Fitting a minibinder to a Hymenobacter STAS/SEC14 domain

A phenylalanine stood out from one of the target's helices, offering a flat, greasy ring for another protein to cover. The target was a STAS/SEC14 domain-containing protein from an unclassified Hymenobacter, possibly just one domain of it, and the binder was a helical minibinder of 71 residues. All structures here were computed rather than measured, so every effect on binding is a prediction.

Target sequence: MIFTRKSLYLQYHEPLKLLRWQWQGPLSQARFEEAFQELLFITLHYDVQRWMADTRGLPPLGPQEQAWLSEEWLPEFGLNTAVHHLALILPDSLHNQLILETALHEAHQYDCGLIQFFNCAPAALDWLTRSPDEAELLERQWQLSVGARKQVA

Starting binder: FFLIYNQSRAGLERLLKLAREFLEEYIADFNELAEEYARTGDEQVRRDMEHIRSLIEAYREFIEFLEEQLQ

Co-folded model of the target and the binder:
């Protein structure tokens, strides 16, 4: 299932309890907090086990977003979710990469399972899925839906 | 099933406002899927509607919980 939010493209794959997201549109503190609160709710509701965070489209994070992520959001994610595999596709900027790596160092203390970084979606899907065919199916579904929407915009 | 670690009244009021906004968006998504299903009869669209419906119900329960905490 693929659906669009104000700031996110989302894919939920129920057989793996896999949630994939990618940022879309402008950044503000309010948009960032709303999007990440929604991600947390969806993760808890579907009992998401596998997270695929595509941060390549994420605009530069400011001090307010960084502080909120580390101090408010991450503890709730780490303590309350059953996520045991987190694939992070590296952000476009070194600034965002440093912020996210710092937050994930803190997440290690919450025993969030396995965390790995990737340069592209196919590599992340190979790690998260049970077979190359499953990985290819999920990426195809994503490209047919999300890829088409980005070209029209 | 939700644990709310921010127990301030202001924090709960912010969560309630967000939950109401998200519920409205998911209801709109459900209605769009229902229109698509009526046109196509696509069973994948029906399965997607079931997933969105369960999420709508969860947000309604969460909203009711937050409203009770703020009374």
């Amino acid at each position: 299932m693929i659906f669009t939010r104000k700031s996110l493209y989302l894919q939920y794959h129920e057989p793996l309890k896999l949630l994939r997201w990618q940022w879309q549109g402008p950044l503000s503190q309010a948009r960032f907090e709303e999007a990440f609160q929604e991600l947390l709710f969806i993760t808890l509701h579907y009992d998401v086990q596998r997270w695929m965070a595509d941060t390549r489209g994420l605009p530069p994070l400011g001090p307010q977003e960084q502080a909120w992520l580390s101090e408010e959001w991450l503890p709730e994610f780490g303590l309350n979710t059953a996520v045991h595999h987190l694939a992070l596709i590296l952000p476009d900027s070194l600034h965002n990469q440093l912020i996210l790596e710092t937050a994930l160092h803190e997440a290690h203390q919450y025993d969030c399972g396995l965390i790995q970084f990737f340069n592209c979606a196919p590599a992340a899907l190979d790690w998260l899925t049970r077979s190359p065919d499953e990985a290819e199916l999920l990426e195809r579904q994503w490209q047919l839906s999300v890829g088409a929407r980005k070209q029209v915009a | 099933f939700f644990l709310i670690y921010n127990q301030s009244r202001a924090g709960l009021e912010r969560l309630l406002k967000l939950a109401r906004e998200f519920l409205e968006e998911y209801i709109a998504d459900f209605n769009e899927l229902a229109e698509e299903y009526a046109r196509t009869g696509d069973e994948q669209v029906r399965r997607d509607m079931e997933h969105i419906r369960s999420l709508i119900e969860a947000y309604r329960e969460f909203i009711e919980f937050l409203e009770e905490q703020l009374q």

That ring was the target's Phe41, and the binder's third helix lay across it with Leu55, Ala58, Tyr59 and Phe62. The same helix reached the target's His45, Tyr46 and Met1, while the second helix ran past the target's Glu34, Gln37, Glu38, Phe3 and Arg5. A script made each candidate by editing the template, meaning the best design so far.

The first candidate carried Asp29Phe and was predicted to outperform the template. In the binder's second helix, Asp29 had formed a salt bridge with the target's Arg5. The new ring packed against the target's Phe3 instead, while the binder's Glu25 and Tyr26 picked up contacts with Arg5. Covering an aromatic side chain was probably worth more than an exposed ion pair, especially with neighbors attending to the arginine. Phe29 was carried forward.

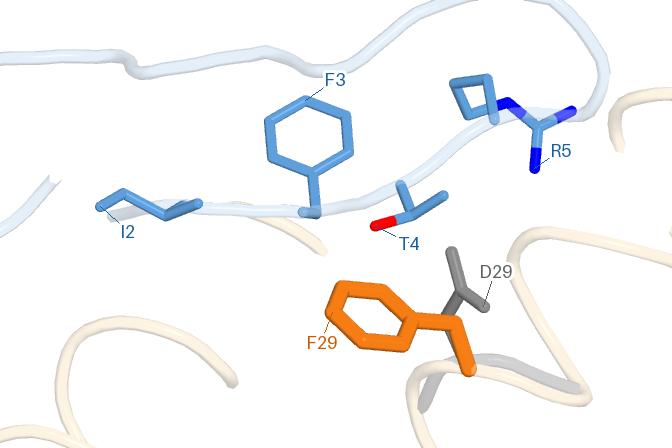
Asp29Phe beside the target's Phe3 and Arg5, with the old side chain in gray, the new one in orange and target residues in blue. Throughout, dashed lines are the polar contacts of just the one model drawn; the text counts only contacts that most of the models share.

Under His51Leu, predicted binding was better. The histidine, in the third helix, had touched the target's Met1, Glu14 and Tyr46, with a backbone hydrogen bond to Tyr46. Leucine kept all of this and also reached the target's Tyr12. A nonpolar side chain seemed to suit this patch of methionine and tyrosines, and Leu51 joined the template.

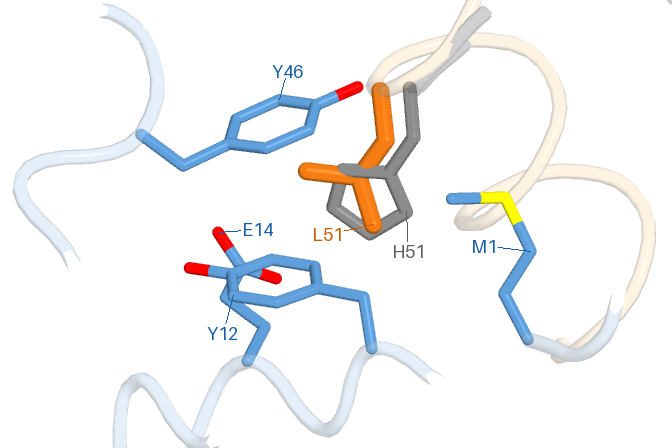
His51Leu among the target's Met1, Tyr12, Glu14 and Tyr46.

For Ser54Asn, the computed consequence for complex formation was a loss. Ser54, also in the third helix, had hydrogen bonded to the target's His45 through both backbone and side chain. Asparagine kept only the backbone bond, perhaps because its longer amide could not sit where the hydroxyl had. Serine stayed.

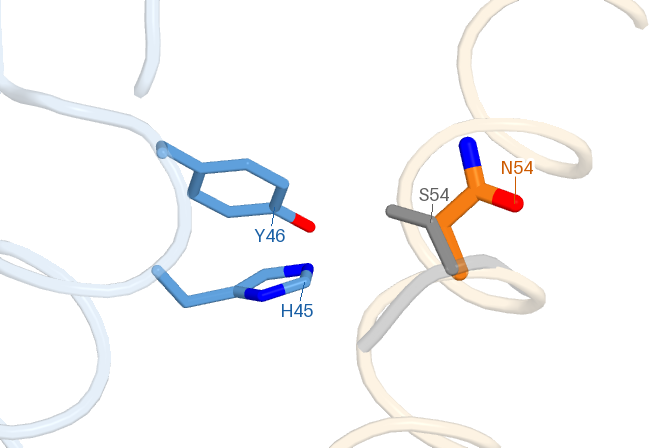
Ser54Asn next to the target's His45 and Tyr46.

The binder carrying Tyr5Ile roughly matched the template in predicted binding. Neither side chain at this first-helix position made steady contact with the target. The binder's Phe2 slipped off the target's Leu40 and Leu44 at no evident cost, and the template was left alone.

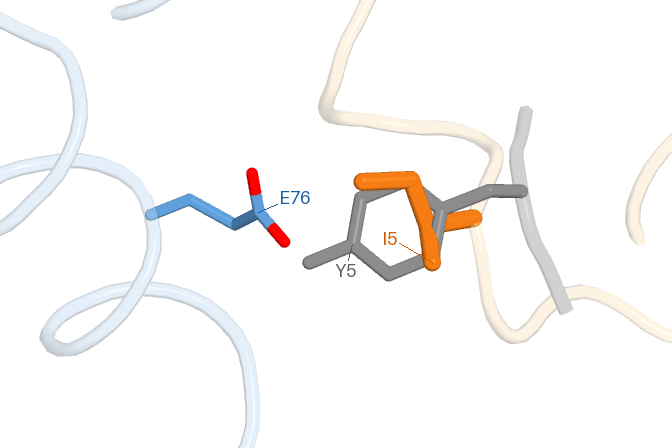
Tyr5Ile with the target's Glu76.

With Glu25Lys/Ser54Ala, binding was expected to be far worse, and the binder could no longer be placed reliably on the target. Glu25, in the second helix, had formed a salt bridge with the target's Arg5, so lysine would bring like charges together. Alanine removed the hydroxyl that had bonded to the target's His45. Either could have hurt, and both edits were dropped.

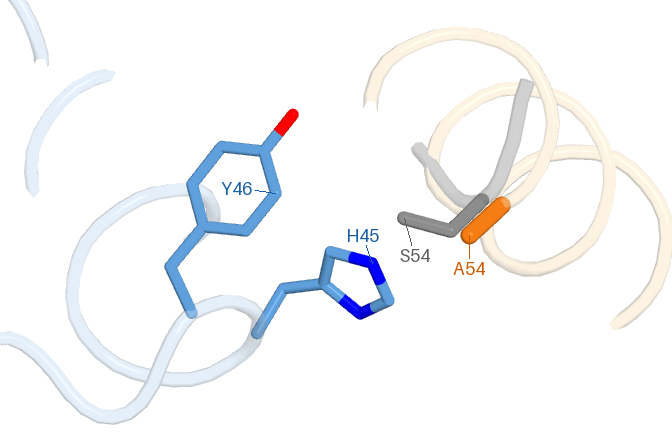
Ser54Ala near the target's His45 and Tyr46, with the variant laid onto the earlier design's pose.

Tyr26Phe brought a predicted loss in complex formation. In the second helix, the ring still packed against the target's Phe3 and Arg5, but the hydrogen bonds to Arg5 and Glu38 were gone. Since the two side chains differ only by a hydroxyl, that group was probably earning its place between the charges. Tyrosine stayed.

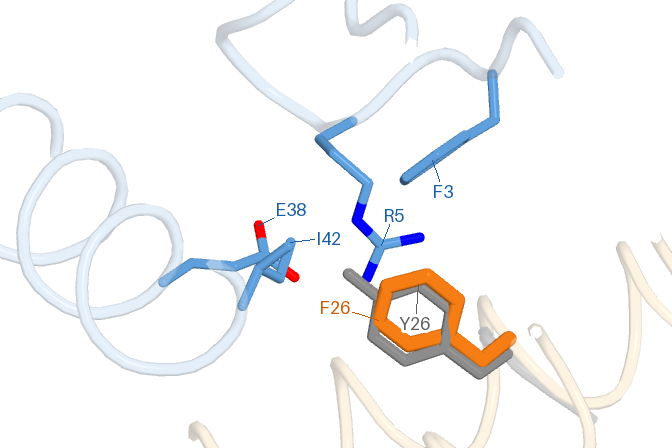
Tyr26Phe among the target's Phe3, Arg5, Glu38 and Ile42.

The candidate with Asp48Leu was predicted to fall far short of the template, and it had no dependable docked position. Asp48, in the third helix, had simply rested against the target's Met1. Leucine might look a natural partner for methionine, so that contact did not explain the result. The edit was discarded.

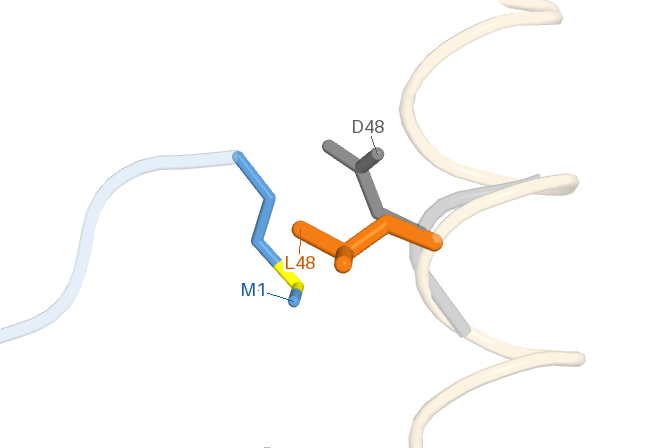
Asp48Leu beside the target's Met1, with the variant laid onto the earlier design's pose.

Under Phe22Tyr/Phe29Arg, modeled binding was much worse, and the complex became uncertain. Both positions lay in the second helix, where Phe22 had leaned on the target's Glu38 and Phe29 had covered its Met1 and Phe3. Arginine would replace that cover with a positive charge near the target's Arg5, while tyrosine might crowd Glu38. The effects could not be separated, and neither edit was kept.

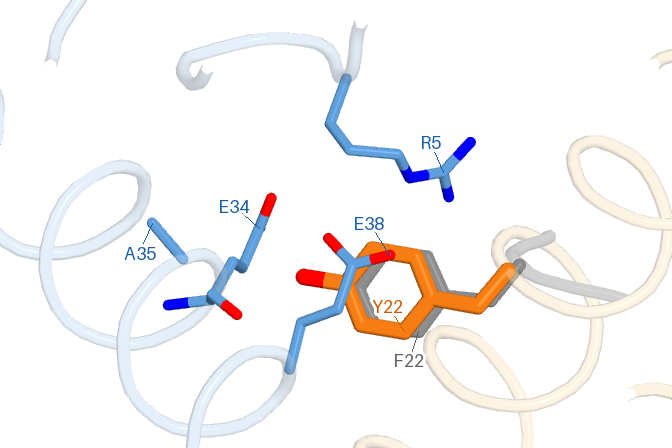
Phe22Tyr near the target's Arg5, Glu34, Ala35 and Glu38, with the variant laid onto the earlier design's pose.

For Asp48Ile, the predicted result was a large loss, again with no trustworthy arrangement of the two chains. Both hydrophobic replacements had now fared alike. That suggested the aspartate's charge or polarity mattered, to the binder's own fold or to the complex, in a way its packing on the target's Met1 did not reveal. Asp48 remained.

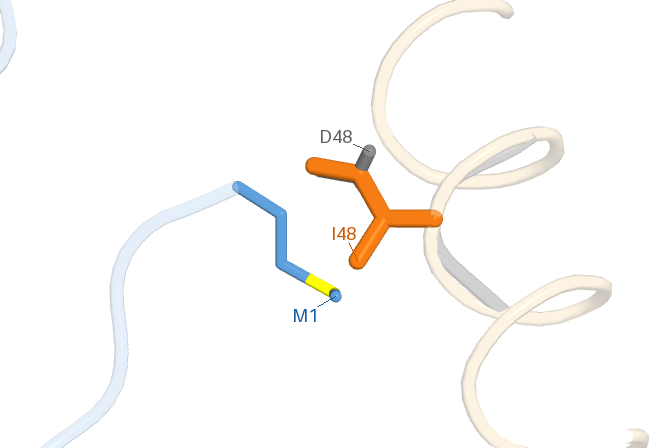
Asp48Ile beside the target's Met1, with the variant laid onto the earlier design's pose.

The binder carrying Phe62Leu was expected to underperform the template by a wide margin, and its placement became unreliable. Phe62 had packed against the target's Phe41 from the third helix. Leucine is also hydrophobic, but it is smaller and lacks a flat face, so the ring's size or shape probably mattered. Phenylalanine stayed.

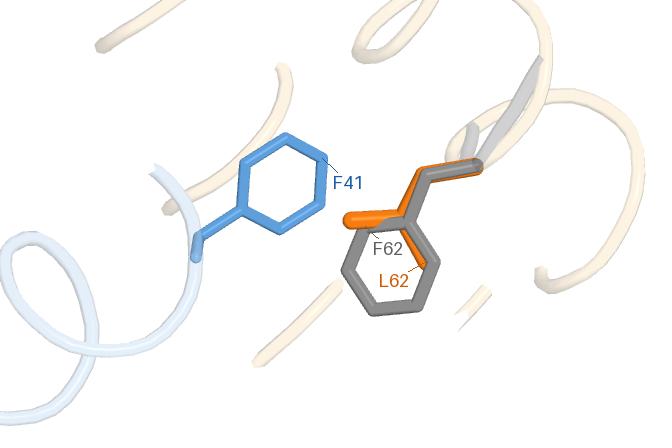
Phe62Leu against the target's Phe41, with the variant laid onto the earlier design's pose.

With Leu3Met/Leu15Gln, computed binding was better. In the first helix, Leu3 had only grazed the target's Leu40, whereas the longer, more flexible methionine packed against both Leu40 and Glu76. In the second helix, Gln15 brushed the target's Gln37 as lightly as leucine had. The new packing was a plausible contributor, but neither edit was tested alone. Both entered the template.

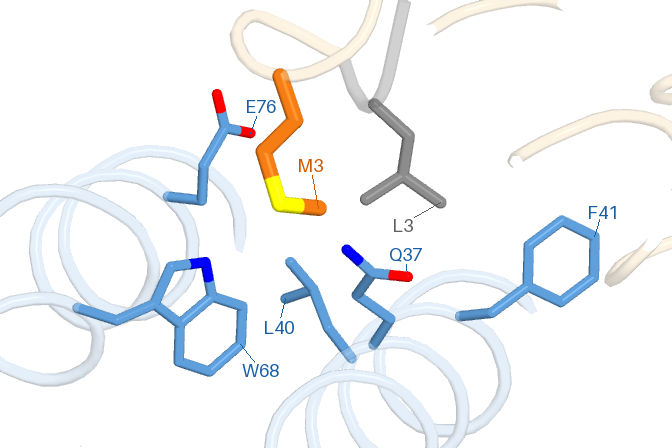
Leu3Met among the target's Gln37, Leu40, Phe41, Trp68 and Glu76.

Gln71Ala made essentially no difference to predicted complex formation. This was the binder's last residue, and it had no lasting contact with the target in either form. The template kept its glutamine.

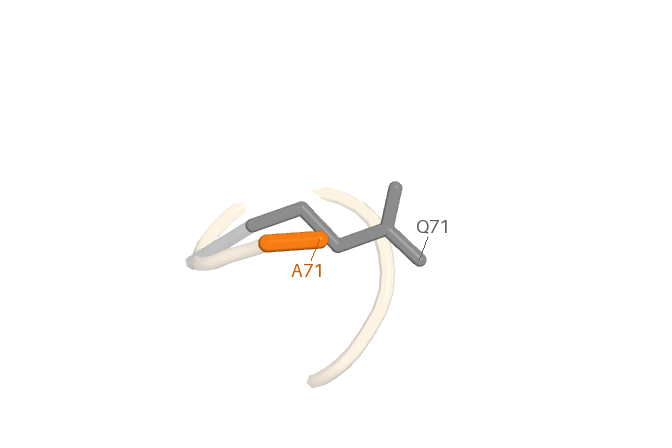
Gln71Ala, with no target residue close enough to be drawn.

The candidate carrying Phe1Ile/Ala58Glu was predicted to bind far less well than the template, and no convincing complex emerged. Phe1, at the binder's tip, had touched the target's Phe41, and Ala58 had tucked against the target's Phe41 and His45. The pair removed a ring and put a larger, charged group into an apparently snug spot. Either might have been responsible, and both were set aside.

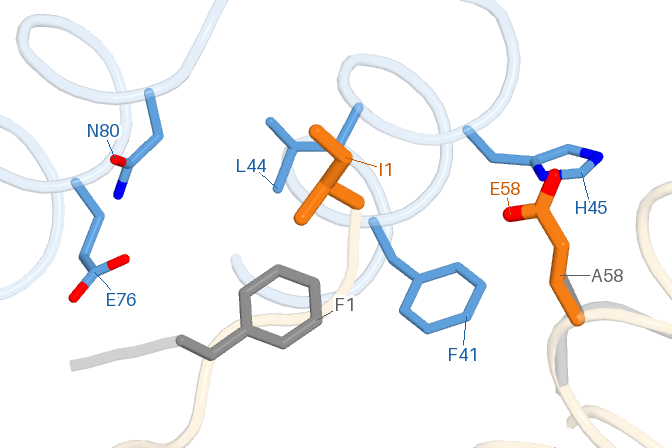
Ala58Glu and Phe1Ile near the target's Phe41, Leu44, His45, Glu76 and Asn80, with the variant laid onto the earlier design's pose.

Under Leu55Val, predicted binding was worse. From the third helix, leucine had packed against the target's Phe41, Ile42 and His45. Valine held on to Ile42 and His45 and touched Tyr46, but lost Phe41. The shorter side chain apparently could not span the patch, so Leu55 stayed.

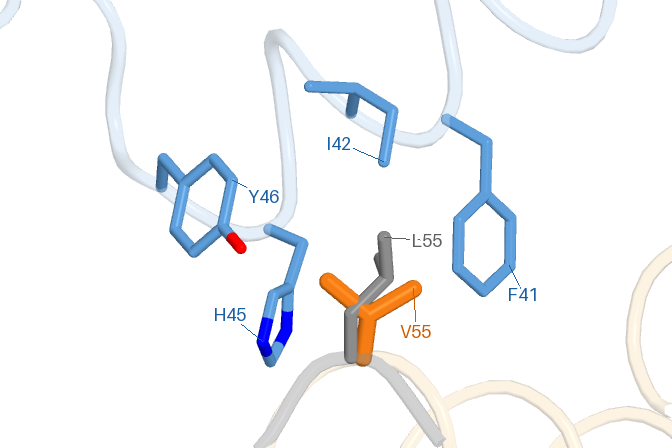
Leu55Val among the target's Phe41, Ile42, His45 and Tyr46.

For Leu51Ser, the modeled effect on complex formation was a loss. Serine retained contact with the target's Met1 and Tyr46, including the backbone hydrogen bond, but did not reach Tyr12 or Glu14. Together with the earlier histidine, this suggested that the position needed both bulk and nonpolar character. Leucine remained.

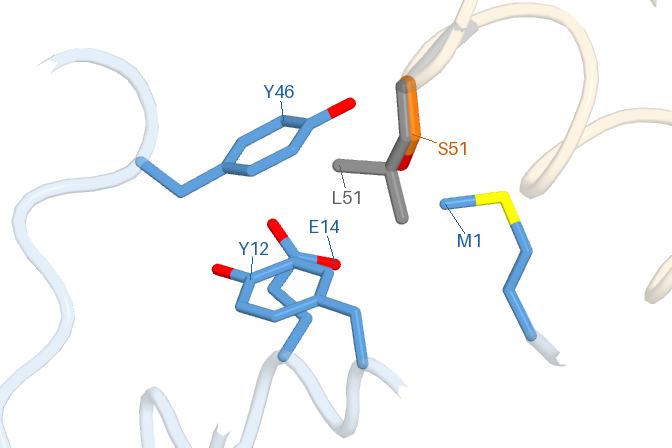
Leu51Ser among the target's Met1, Tyr12, Glu14 and Tyr46.

The binder carrying Gln15Ala trailed the template in predicted binding. Alanine gave up the faint contact with the target's Gln37, while the binder's Ile4 and Tyr5 came to rest on the target's Glu76 and Gln37, respectively. These small changes did not clearly account for the outcome. Gln15 was retained.

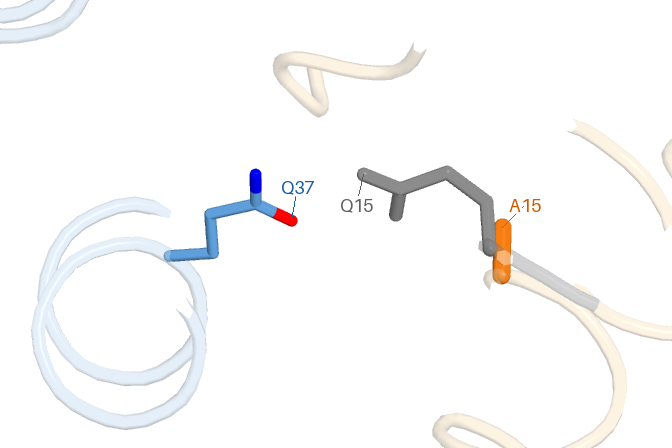
Gln15Ala near the target's Gln37.

With Gln15Lys, binding was expected to be far worse. Lysine also lacked any steady contact with the target, and losing a light touch on Gln37 hardly explained so large a drop. Glutamine may have been helping indirectly, perhaps through the arrangement of the binder's helices. It stayed in place.

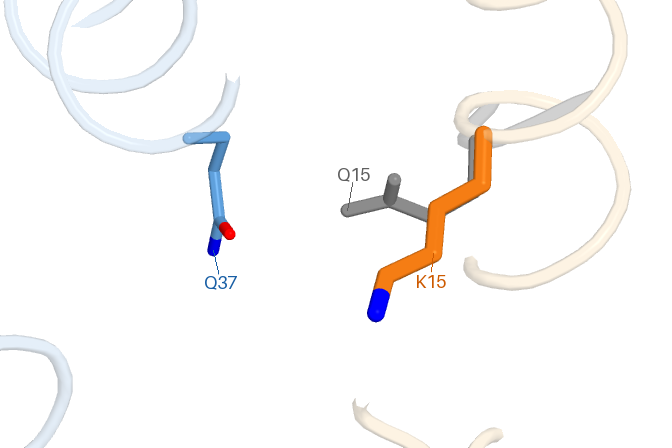
Gln15Lys near the target's Gln37.

The best design overall carried Leu3Met/Leu15Gln/Asp29Phe/His51Leu. It was predicted to bind far better than the starting binder, and its interface was modeled with confidence.

Final binder: FFMIYNQSRAGLERQLKLAREFLEEYIAFFNELAEEYARTGDEQVRRDMELIRSLIEAYREFIEFLEEQLQ

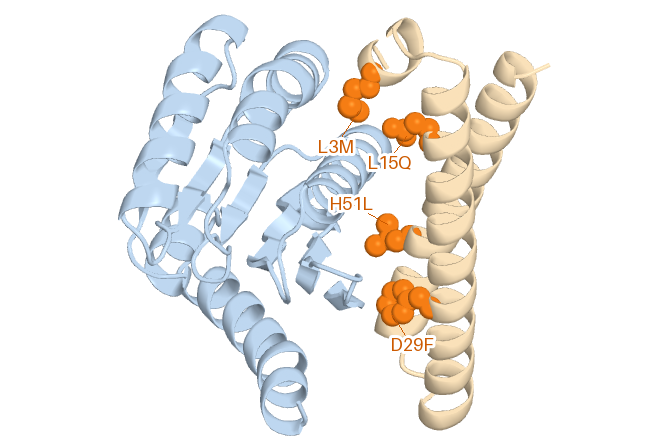
The final complex, with the target in pale blue, the binder in pale orange and the side chains that differ from the start as orange spheres.

For this target, the predictions favored close nonpolar cover around its Phe41, with an aromatic ring at binder position 62 and leucine's reach at 55, alongside the binder's Phe1, Ala58 and Tyr59. They also favored leucine at 51 against the target's Met1, Tyr12 and Tyr46, and phenylalanine at 29 against its Phe3. The preferred polar contacts were specific: the binder's Ser54 with the target's His45, and its Tyr26 with the target's Arg5 and Glu38, with the binder's Glu25 also pairing with Arg5. The binder's Met3 and Gln15 were favored together, and Asp48 was worth keeping for reasons that stayed unclear.

The predictions argued against shrinking binder positions 51, 55 or 62, losing the hydroxyl at 26 or 54, putting leucine or isoleucine at 48, or placing alanine or lysine at 15. Positive charge near the target's Arg5 and a glutamate at binder position 58 also looked risky, though that evidence came only from paired edits.